# Shaping a minibinder against a bacterial ABM domain-containing protein

This site on a bacterial ABM domain-containing protein posed a problem of mixed chemistry. Its helices interleaved aromatic and aliphatic side chains with charged and polar ones, while its strands were largely hydrophobic. A binder had to cover nonpolar surface without leaving the neighboring polar groups short of partners.

Target sequence: MYVIIAPLQIKESYKDRFVAGIMENASGAVHDEPGCLRFDVIQDANDKNRIWVYEVYEDEVAFQAHTQAPHYLKFRGQSDSWREEGGLQGSGRGASNIWPPDNEWS

Starting minibinder, 81 residues: SYEENRAAIEAFEKVDLAALTAKQLIRLFKAAIRVQNSVEDEGGNKELLQRLFSIYGKIQAALWKAGKAEGDDDAKDFLIV

The two are predicted to dock like this:
């Protein structure tokens, strides 16, 4: 599996638009991308403007396919200016499960 | 304007993406995003958006290749959403 856990820092005045937009992106990923296994949008308990994404793809090619999907391209374009710059501290290289192993994950 | 947006899109379509580094490809992707926002602000012309989405697919494919060849896996962080 190809696992992404990443923080996104959102400008306060755009937070509601960002959440609405990323929900559409996440829904498109889960429903329209056979290689997307999970897309969770998570709000930080201590910072209402910090959104974490937890994304799981079958492999790196499936993540590449996500970045070419119409729902992704629309949201990525619209939301670029809504995010604070330099907010990503997690790696986009993809992570892997130590536990559970891929064949027991769900 | 429509003419400015169309001219920018035509310029993007002519770029030799294989000649660009990962950093140059990220800059090009951000420039294309600014044009998309302009197109959407002017009513979201479908032909122009379809052309931009095709350009994005090519830029992303080139970015995957360039990042791999350069050992720059951090270039993919730009694409996360």
């Amino acid at each position: 599996m190809y696992v992404i856990i990443a923080p996104l820092q959102i400008k306060e005045s755009y937070k509601d638009r960002f959440v609405a937009g990323i929900m559409e992106n996440a829904s498109g990923a889960v429903h329209d991308e056979p290689g997307c296994l999970r897309f969770d949008v998570i709000q930080d308990a201590n910072d209402k403007n910090r959104i974490w994404v937890y994304e799981v793809y079958e492999d790196e090619v499936a993540f590449q396919a996500h970045t070419q999907a119409p729902h992704y391209l629309k949201f990525r374009g619209q939301s670029d200016s809504w995010r604070e710059e330099g907010g990503l501290q997690g790696s986009g290289r993809g992570a892997s499960n130590i536990w559970p192993p891929d064949n027991e994950w769900s | 304007s429509y003419e400015e947006n169309r001219a920018a899109i035509e310029a993007f379509e002519k770029v030799d993406l294989a000649a660009l580094t990962a950093k140059q490809l990220i800059r090009l992707f951000k420039a294309a995003i600014r044009v998309q926002n302009s197109v959407e602000d002017e009513g979201g012309n479908k032909e122009l958006l379809q052309r931009l989405f095709s350009i994005y697919g090519k830029i992303q494919a080139a970015l995957w290749k360039a990042g791999k060849a350069e050992g720059d896996d951090d270039a993919k962080d730009f694409l996360i959403v």

All complexes described here were modeled, and the binding outcomes were predicted from them rather than measured. Each trial made one or two replacements in the binder and was compared with the running best, initially the starting design.

## Contacts along the target's helices

Trial 1, Q60H+F78E, underperformed in silico. Binder Q60 in helix 3 had hydrogen-bonded to target T67, while binder F78 in helix 4 had rested against target R76 and bonded to it through the backbone. The variant could not be placed reliably on the target, so its contacts were unknown, and neither replacement could be blamed alone.

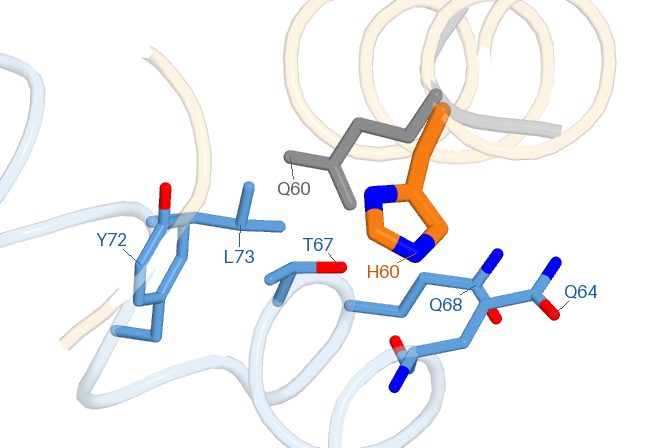
Q60H is overlaid on the earlier pose near target T67 and Y72, with the old side chain gray, the new one orange and target residues blue. The close-ups each come from a single predicted structure, whose polar contacts are dashed; only those that persist from model to model count as bonds in the text.

In trial 2, N37S+K76N left predicted affinity about the same and was not kept. Binder N37 in helix 2 had only grazed target G77, and serine found no steady partner. In helix 4, binder position 76 traded a salt bridge with target E60 for contact with target G92. The binder's G57 backbone gained a hydrogen bond to target Q68, while its D74 lost a salt bridge to target R93. Either the bridges mattered little or the gains offset them.

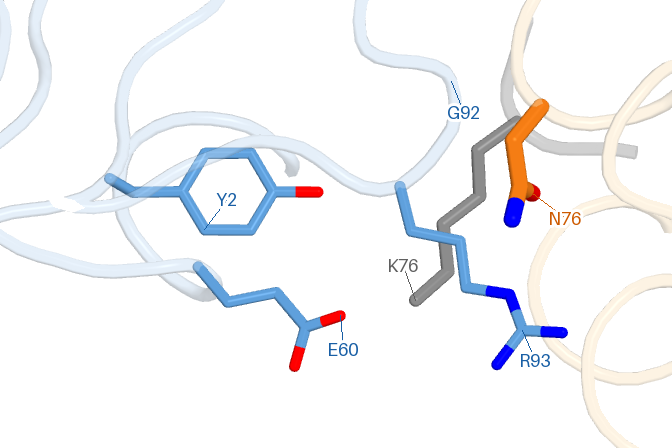
K76N is shown with target E60, G92 and R93.

K30F+F53H, trial 3, was computed to be unfavorable. Binder K30 in helix 2 had lightly touched target D80 and E85, as binder F53 in helix 3 had touched target L73 and K74. Removing a positive charge near two acids may have hurt, as may making the ring more polar, but no dependable pose emerged to support either idea.

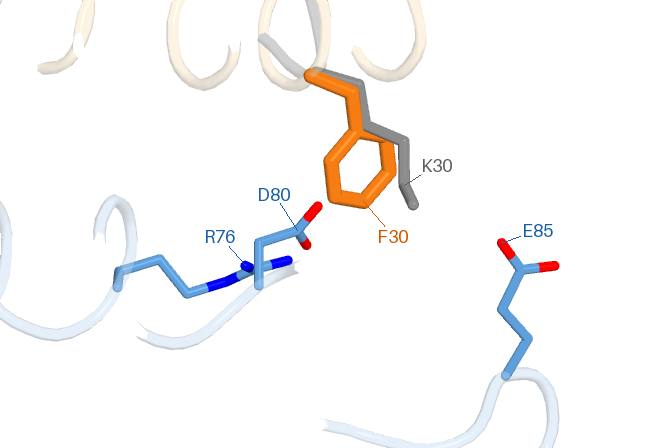
K30F is overlaid on the earlier pose beside target R76, D80 and E85.

With F53Y+K76L in trial 4, predicted affinity rose sharply, and the pair entered the running best. Binder Y53 settled against target L73 and K74, which phenylalanine had only brushed. Binder L76 gave up the salt bridge to target E60 and lay against target G92 and R93, plausibly because leucine suits a glycine surface and the aliphatic stem of arginine. Binder G57 and D77 also gained hydrogen bonds to target Q68 and Q89, respectively. Better packing was a likely cause, although neither replacement was tested alone.

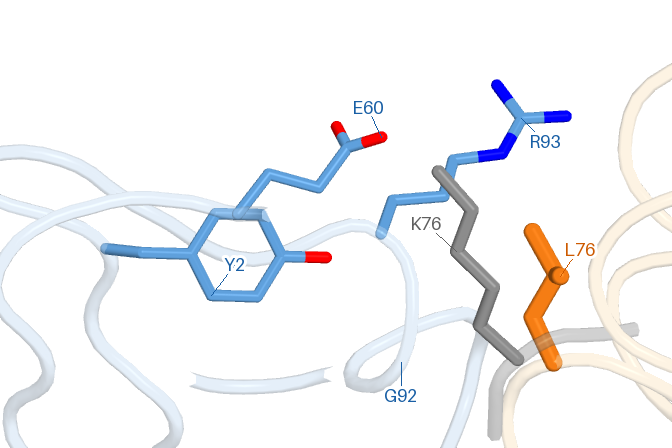
K76L is shown with target E60, G92 and R93.

## The faces of binder helices 2 and 3

Trial 5, A61T in helix 3, was inferior by the score. Threonine formed a hydrogen bond with target Q68, which alanine had scarcely reached, but binder helix 4 lost packing against target L88, G90 and G92. The new bond, which would have to compete with water, apparently did not repay those losses.

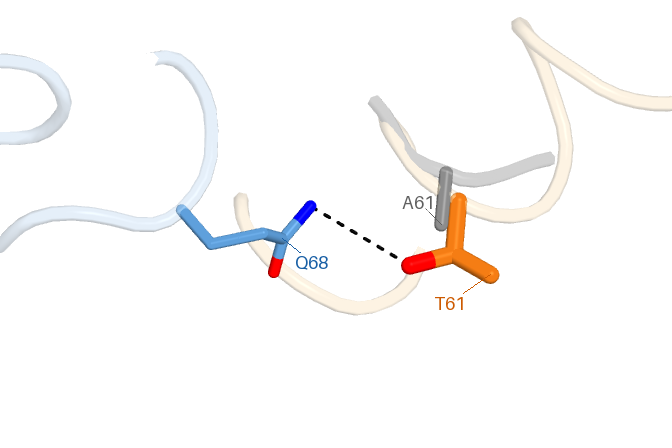
A61T is shown beside target Q68.

I33V+Y56F scored about level with the running best in trial 6 and was set aside. Binder V33 in helix 2 covered target G77 and D80 as isoleucine had. Binder F56 in helix 3 stayed against target G77 but lost target L73. Together, these conservative replacements suggested that neither the extra carbon at 33 nor the hydroxyl at 56 was essential.

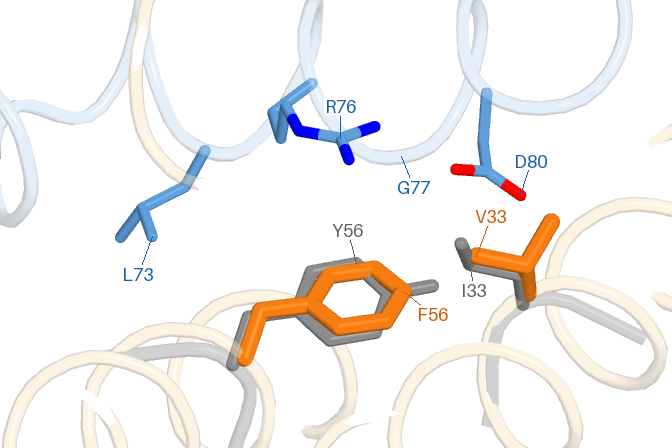
I33V+Y56F is shown with target L73, R76, G77 and D80.

Trial 7 introduced K68H in helix 3, which was computed to be favorable and was carried forward. Lysine had formed a salt bridge with target E60, whereas histidine only skimmed target E60 and R93. The contacts did not explain the gain, though they indicated that this bridge was dispensable.

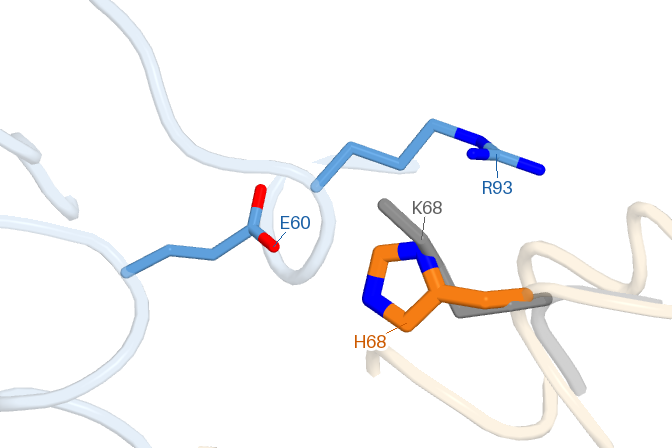
K68H is shown with target E60 and R93.

## The binder's tail and the target's strands

Predicted affinity fell steeply with I80S in trial 8. In the binder's terminal loop, isoleucine had nestled against target strand residues I4 and A6, along with target L88, S91 and G92, and its backbone had bonded to target R83. Serine made only glancing contacts, and binder D73 and D77 lost interactions with the target's L88–G90 loop. A small polar side chain probably left this hydrophobic recess unfilled.

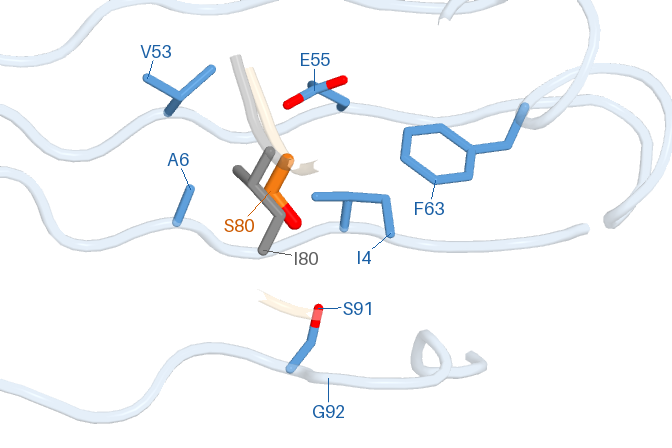
I80S is shown among target I4, A6, S91 and G92.

## Around target Y72, G77 and R93

The Q60F variant of trial 9 was expected to be a much stronger binder and became the running best. By this stage, binder Q60 lay against target Y72 and hydrogen-bonded to it. Phenylalanine surrendered that bond but spread across target Y72, L73 and R76, while binder F29 and Y53 picked up packing with target D80 and L73, respectively. A patch built from a ring, a leucine and an arginine stem appeared to prefer a broad nonpolar partner to an amide.

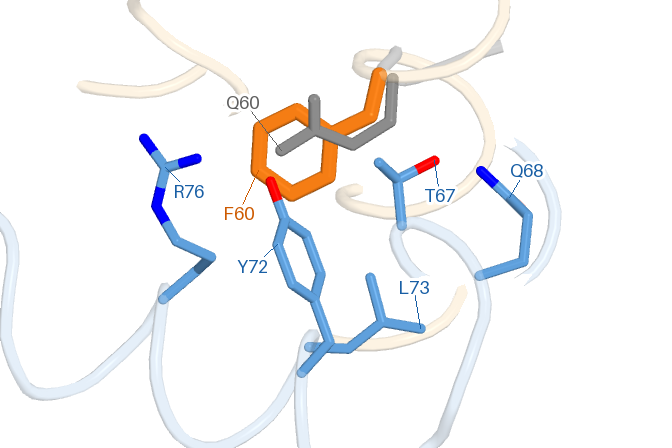
Q60F is shown with target Y72, L73 and R76.

D73H in helix 4, trial 10, made no appreciable difference to the score and was not retained. Aspartate had contacted target G90 and formed a salt bridge with target R93. Histidine offered a hydrogen bond to the same arginine, suggesting that a negative charge was optional here.

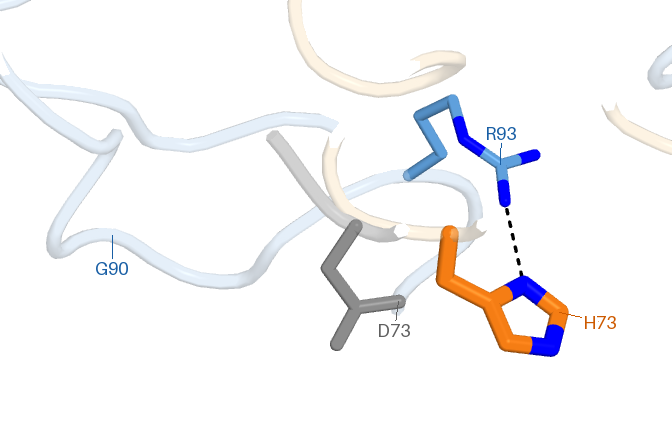
D73H is shown with target G90 and R93.

Trial 11 tested I33V alone, and it was computed to be neutral. The side chain's contact shifted from target G77 to target D80. As in trial 6, either branched residue seemed adequate, and isoleucine stayed.

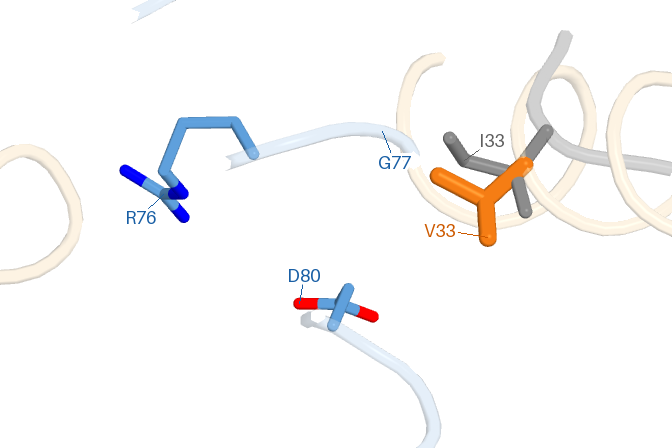
I33V is shown with target R76, G77 and D80.

Predicted affinity also held steady with D73E in trial 12, leaving the running best unchanged. The longer acid preserved the salt bridge to target R93 but no longer lay against target G90. All three residues tried at binder position 73 made a polar contact with that arginine, which may explain their equivalence.

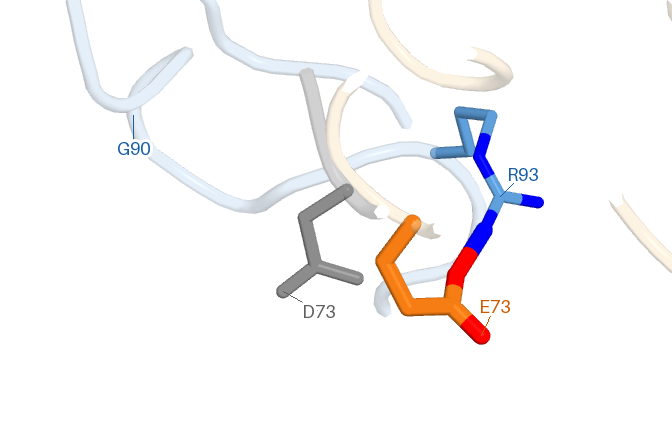
D73E is shown with target G90 and R93.

Trial 13 combined A61Y+G67Q in helix 3 and underperformed in silico. Despite its size, binder Y61 merely brushed target Q64 and Q68, and binder Q67 lost glycine's faint contact with target R93. Binder I80 also came away from target G92. The added bulk bought no firm contact, but the cost could not be assigned to either replacement.

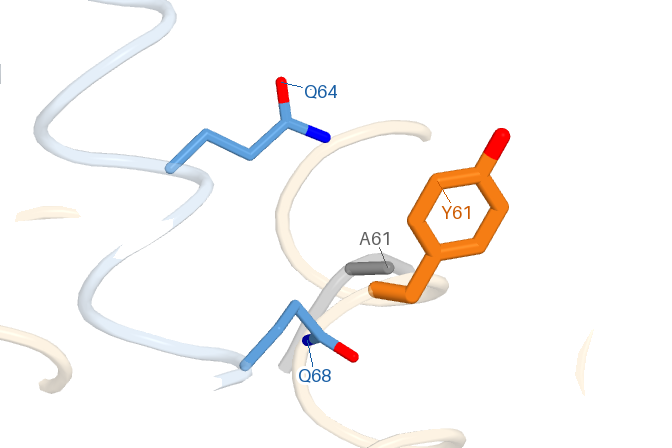
A61Y is shown with target Q64 and Q68.

Q36Y+F60D, trial 14, was far inferior by the score. In helix 2, binder Y36 kept glutamine's contact with target G77 and added target Q78. Binder D60, however, lost the ring's packing across target Y72, L73 and R76, and binder L79 and V81 each lost a contact as well. A short acid on that largely nonpolar patch was the likelier cause given trial 9, although Q36Y may have contributed.

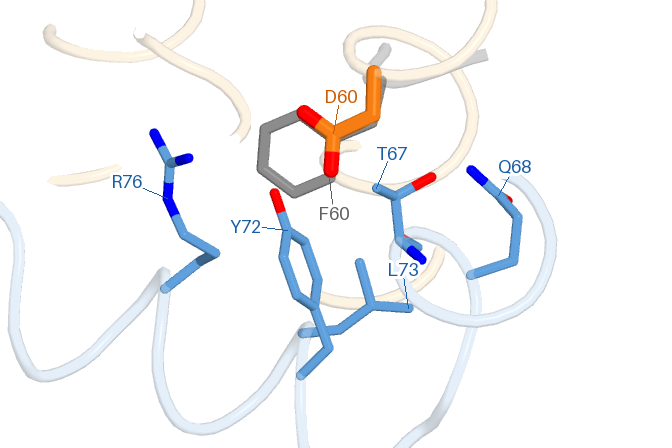
F60D is shown with target Y72, L73 and R76.

## Around target F63, L73 and F75

In trial 15, L79Q in helix 4 was computed to be strongly unfavorable. Leucine had sat against target F63 and T67, with its backbone hydrogen-bonded to target Y72. The variant yielded no trustworthy pose, so the explanation remained an inference: an amide is costly to strip of water and probably made a poor substitute beside the target's phenylalanine.

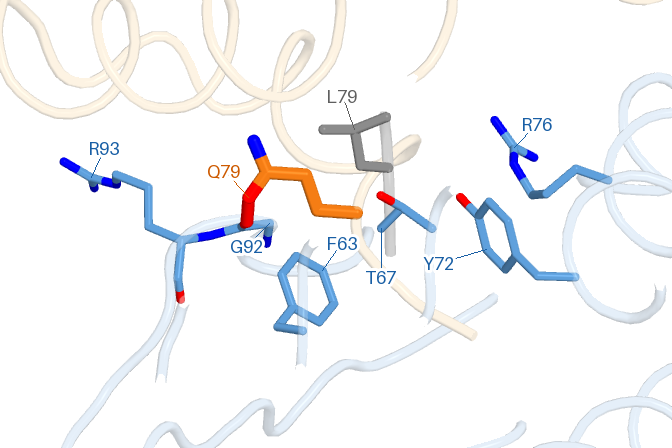
L79Q is shown with target F63, T67 and Y72.

Trial 16's Y56R variant was expected to be a much weaker binder. Arginine retained tyrosine's contact with target G77 and even added a hydrogen bond to the backbone of target L73. Yet binder Q36, Y53 and L79 lost packing against target G77, K74 and F63, respectively. Since phenylalanine had been tolerated in trial 6, an uncharged ring seemed to support the surrounding interface better than a flexible cation.

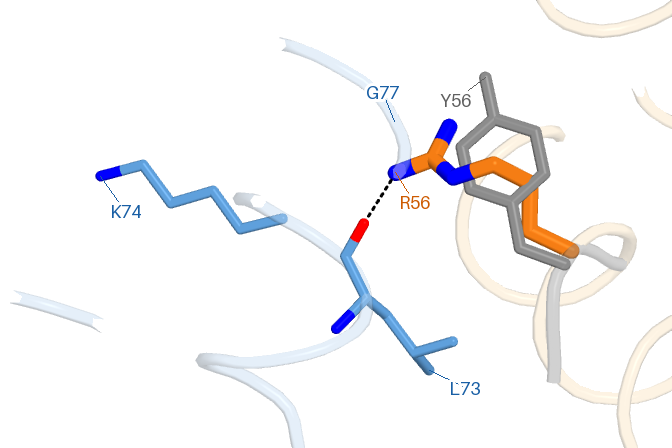
Y56R is shown with target L73, K74 and G77.

Predicted affinity fell with V81Y, at the binder's C-terminus, in trial 17. Tyrosine preserved valine's packing against target L8, F75 and R76 and its backbone bonds to target N25 and H66. It also reached target F18, I22 and R83 and hydrogen-bonded to target S79. However, binder I33 left target G77 and binder L79 left target F63, so accommodating the larger ring may have shifted the binder unfavorably.

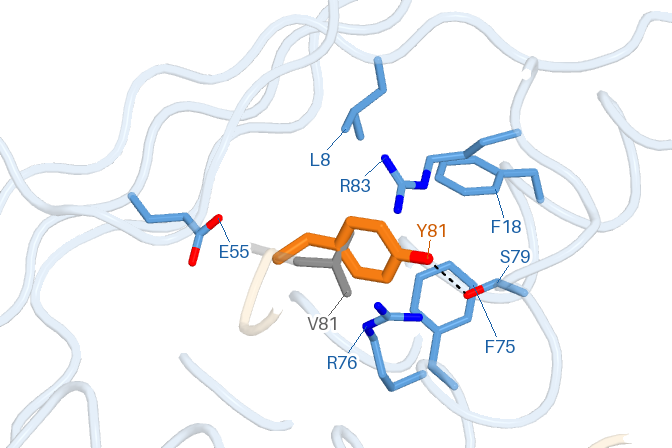
V81Y is shown among target L8, F18, F75, S79 and R83.

## The interface as a whole

The best design was that of trial 9, carrying F53Y+Q60F+K68H+K76L. It was expected to be a far stronger binder than the start, and its interface was modeled with confidence.

Final sequence: SYEENRAAIEAFEKVDLAALTAKQLIRLFKAAIRVQNSVEDEGGNKELLQRLYSIYGKIFAALWKAGHAEGDDDALDFLIV

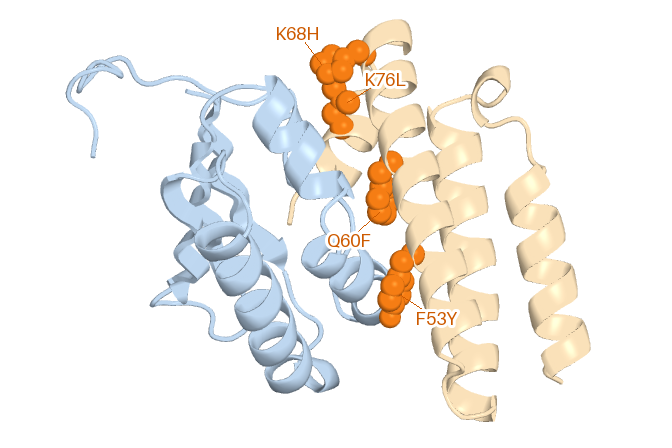
The final complex is shown with the target pale blue, the binder pale orange and the side chains that differ from the start as orange spheres.

The predictions favored a hydrophobic binder tail, with L79 against target F63, I80 against target I4 and A6, and a compact V81 near target L8 and F75. On helix 3, they favored phenylalanine at 60 across target Y72, L73 and R76, and an aromatic ring at 56 over target G77. Binder Y53 and L76 were supported as a pair, and histidine was preferred to lysine at 68. Binder W64, D77 and F78 also contacted the target in the final model, but none was varied alone.

Binder positions 33 and 73 tolerated the replacements tried, and salt bridges to target E60 appeared expendable. The predictions disfavored serine at 80, glutamine at 79, arginine at 56 and probably an acid at 60, as well as extra bulk at 61 or 81. Overall, they favored preserving well-fitted nonpolar packing over adding hydrogen bonds at its expense.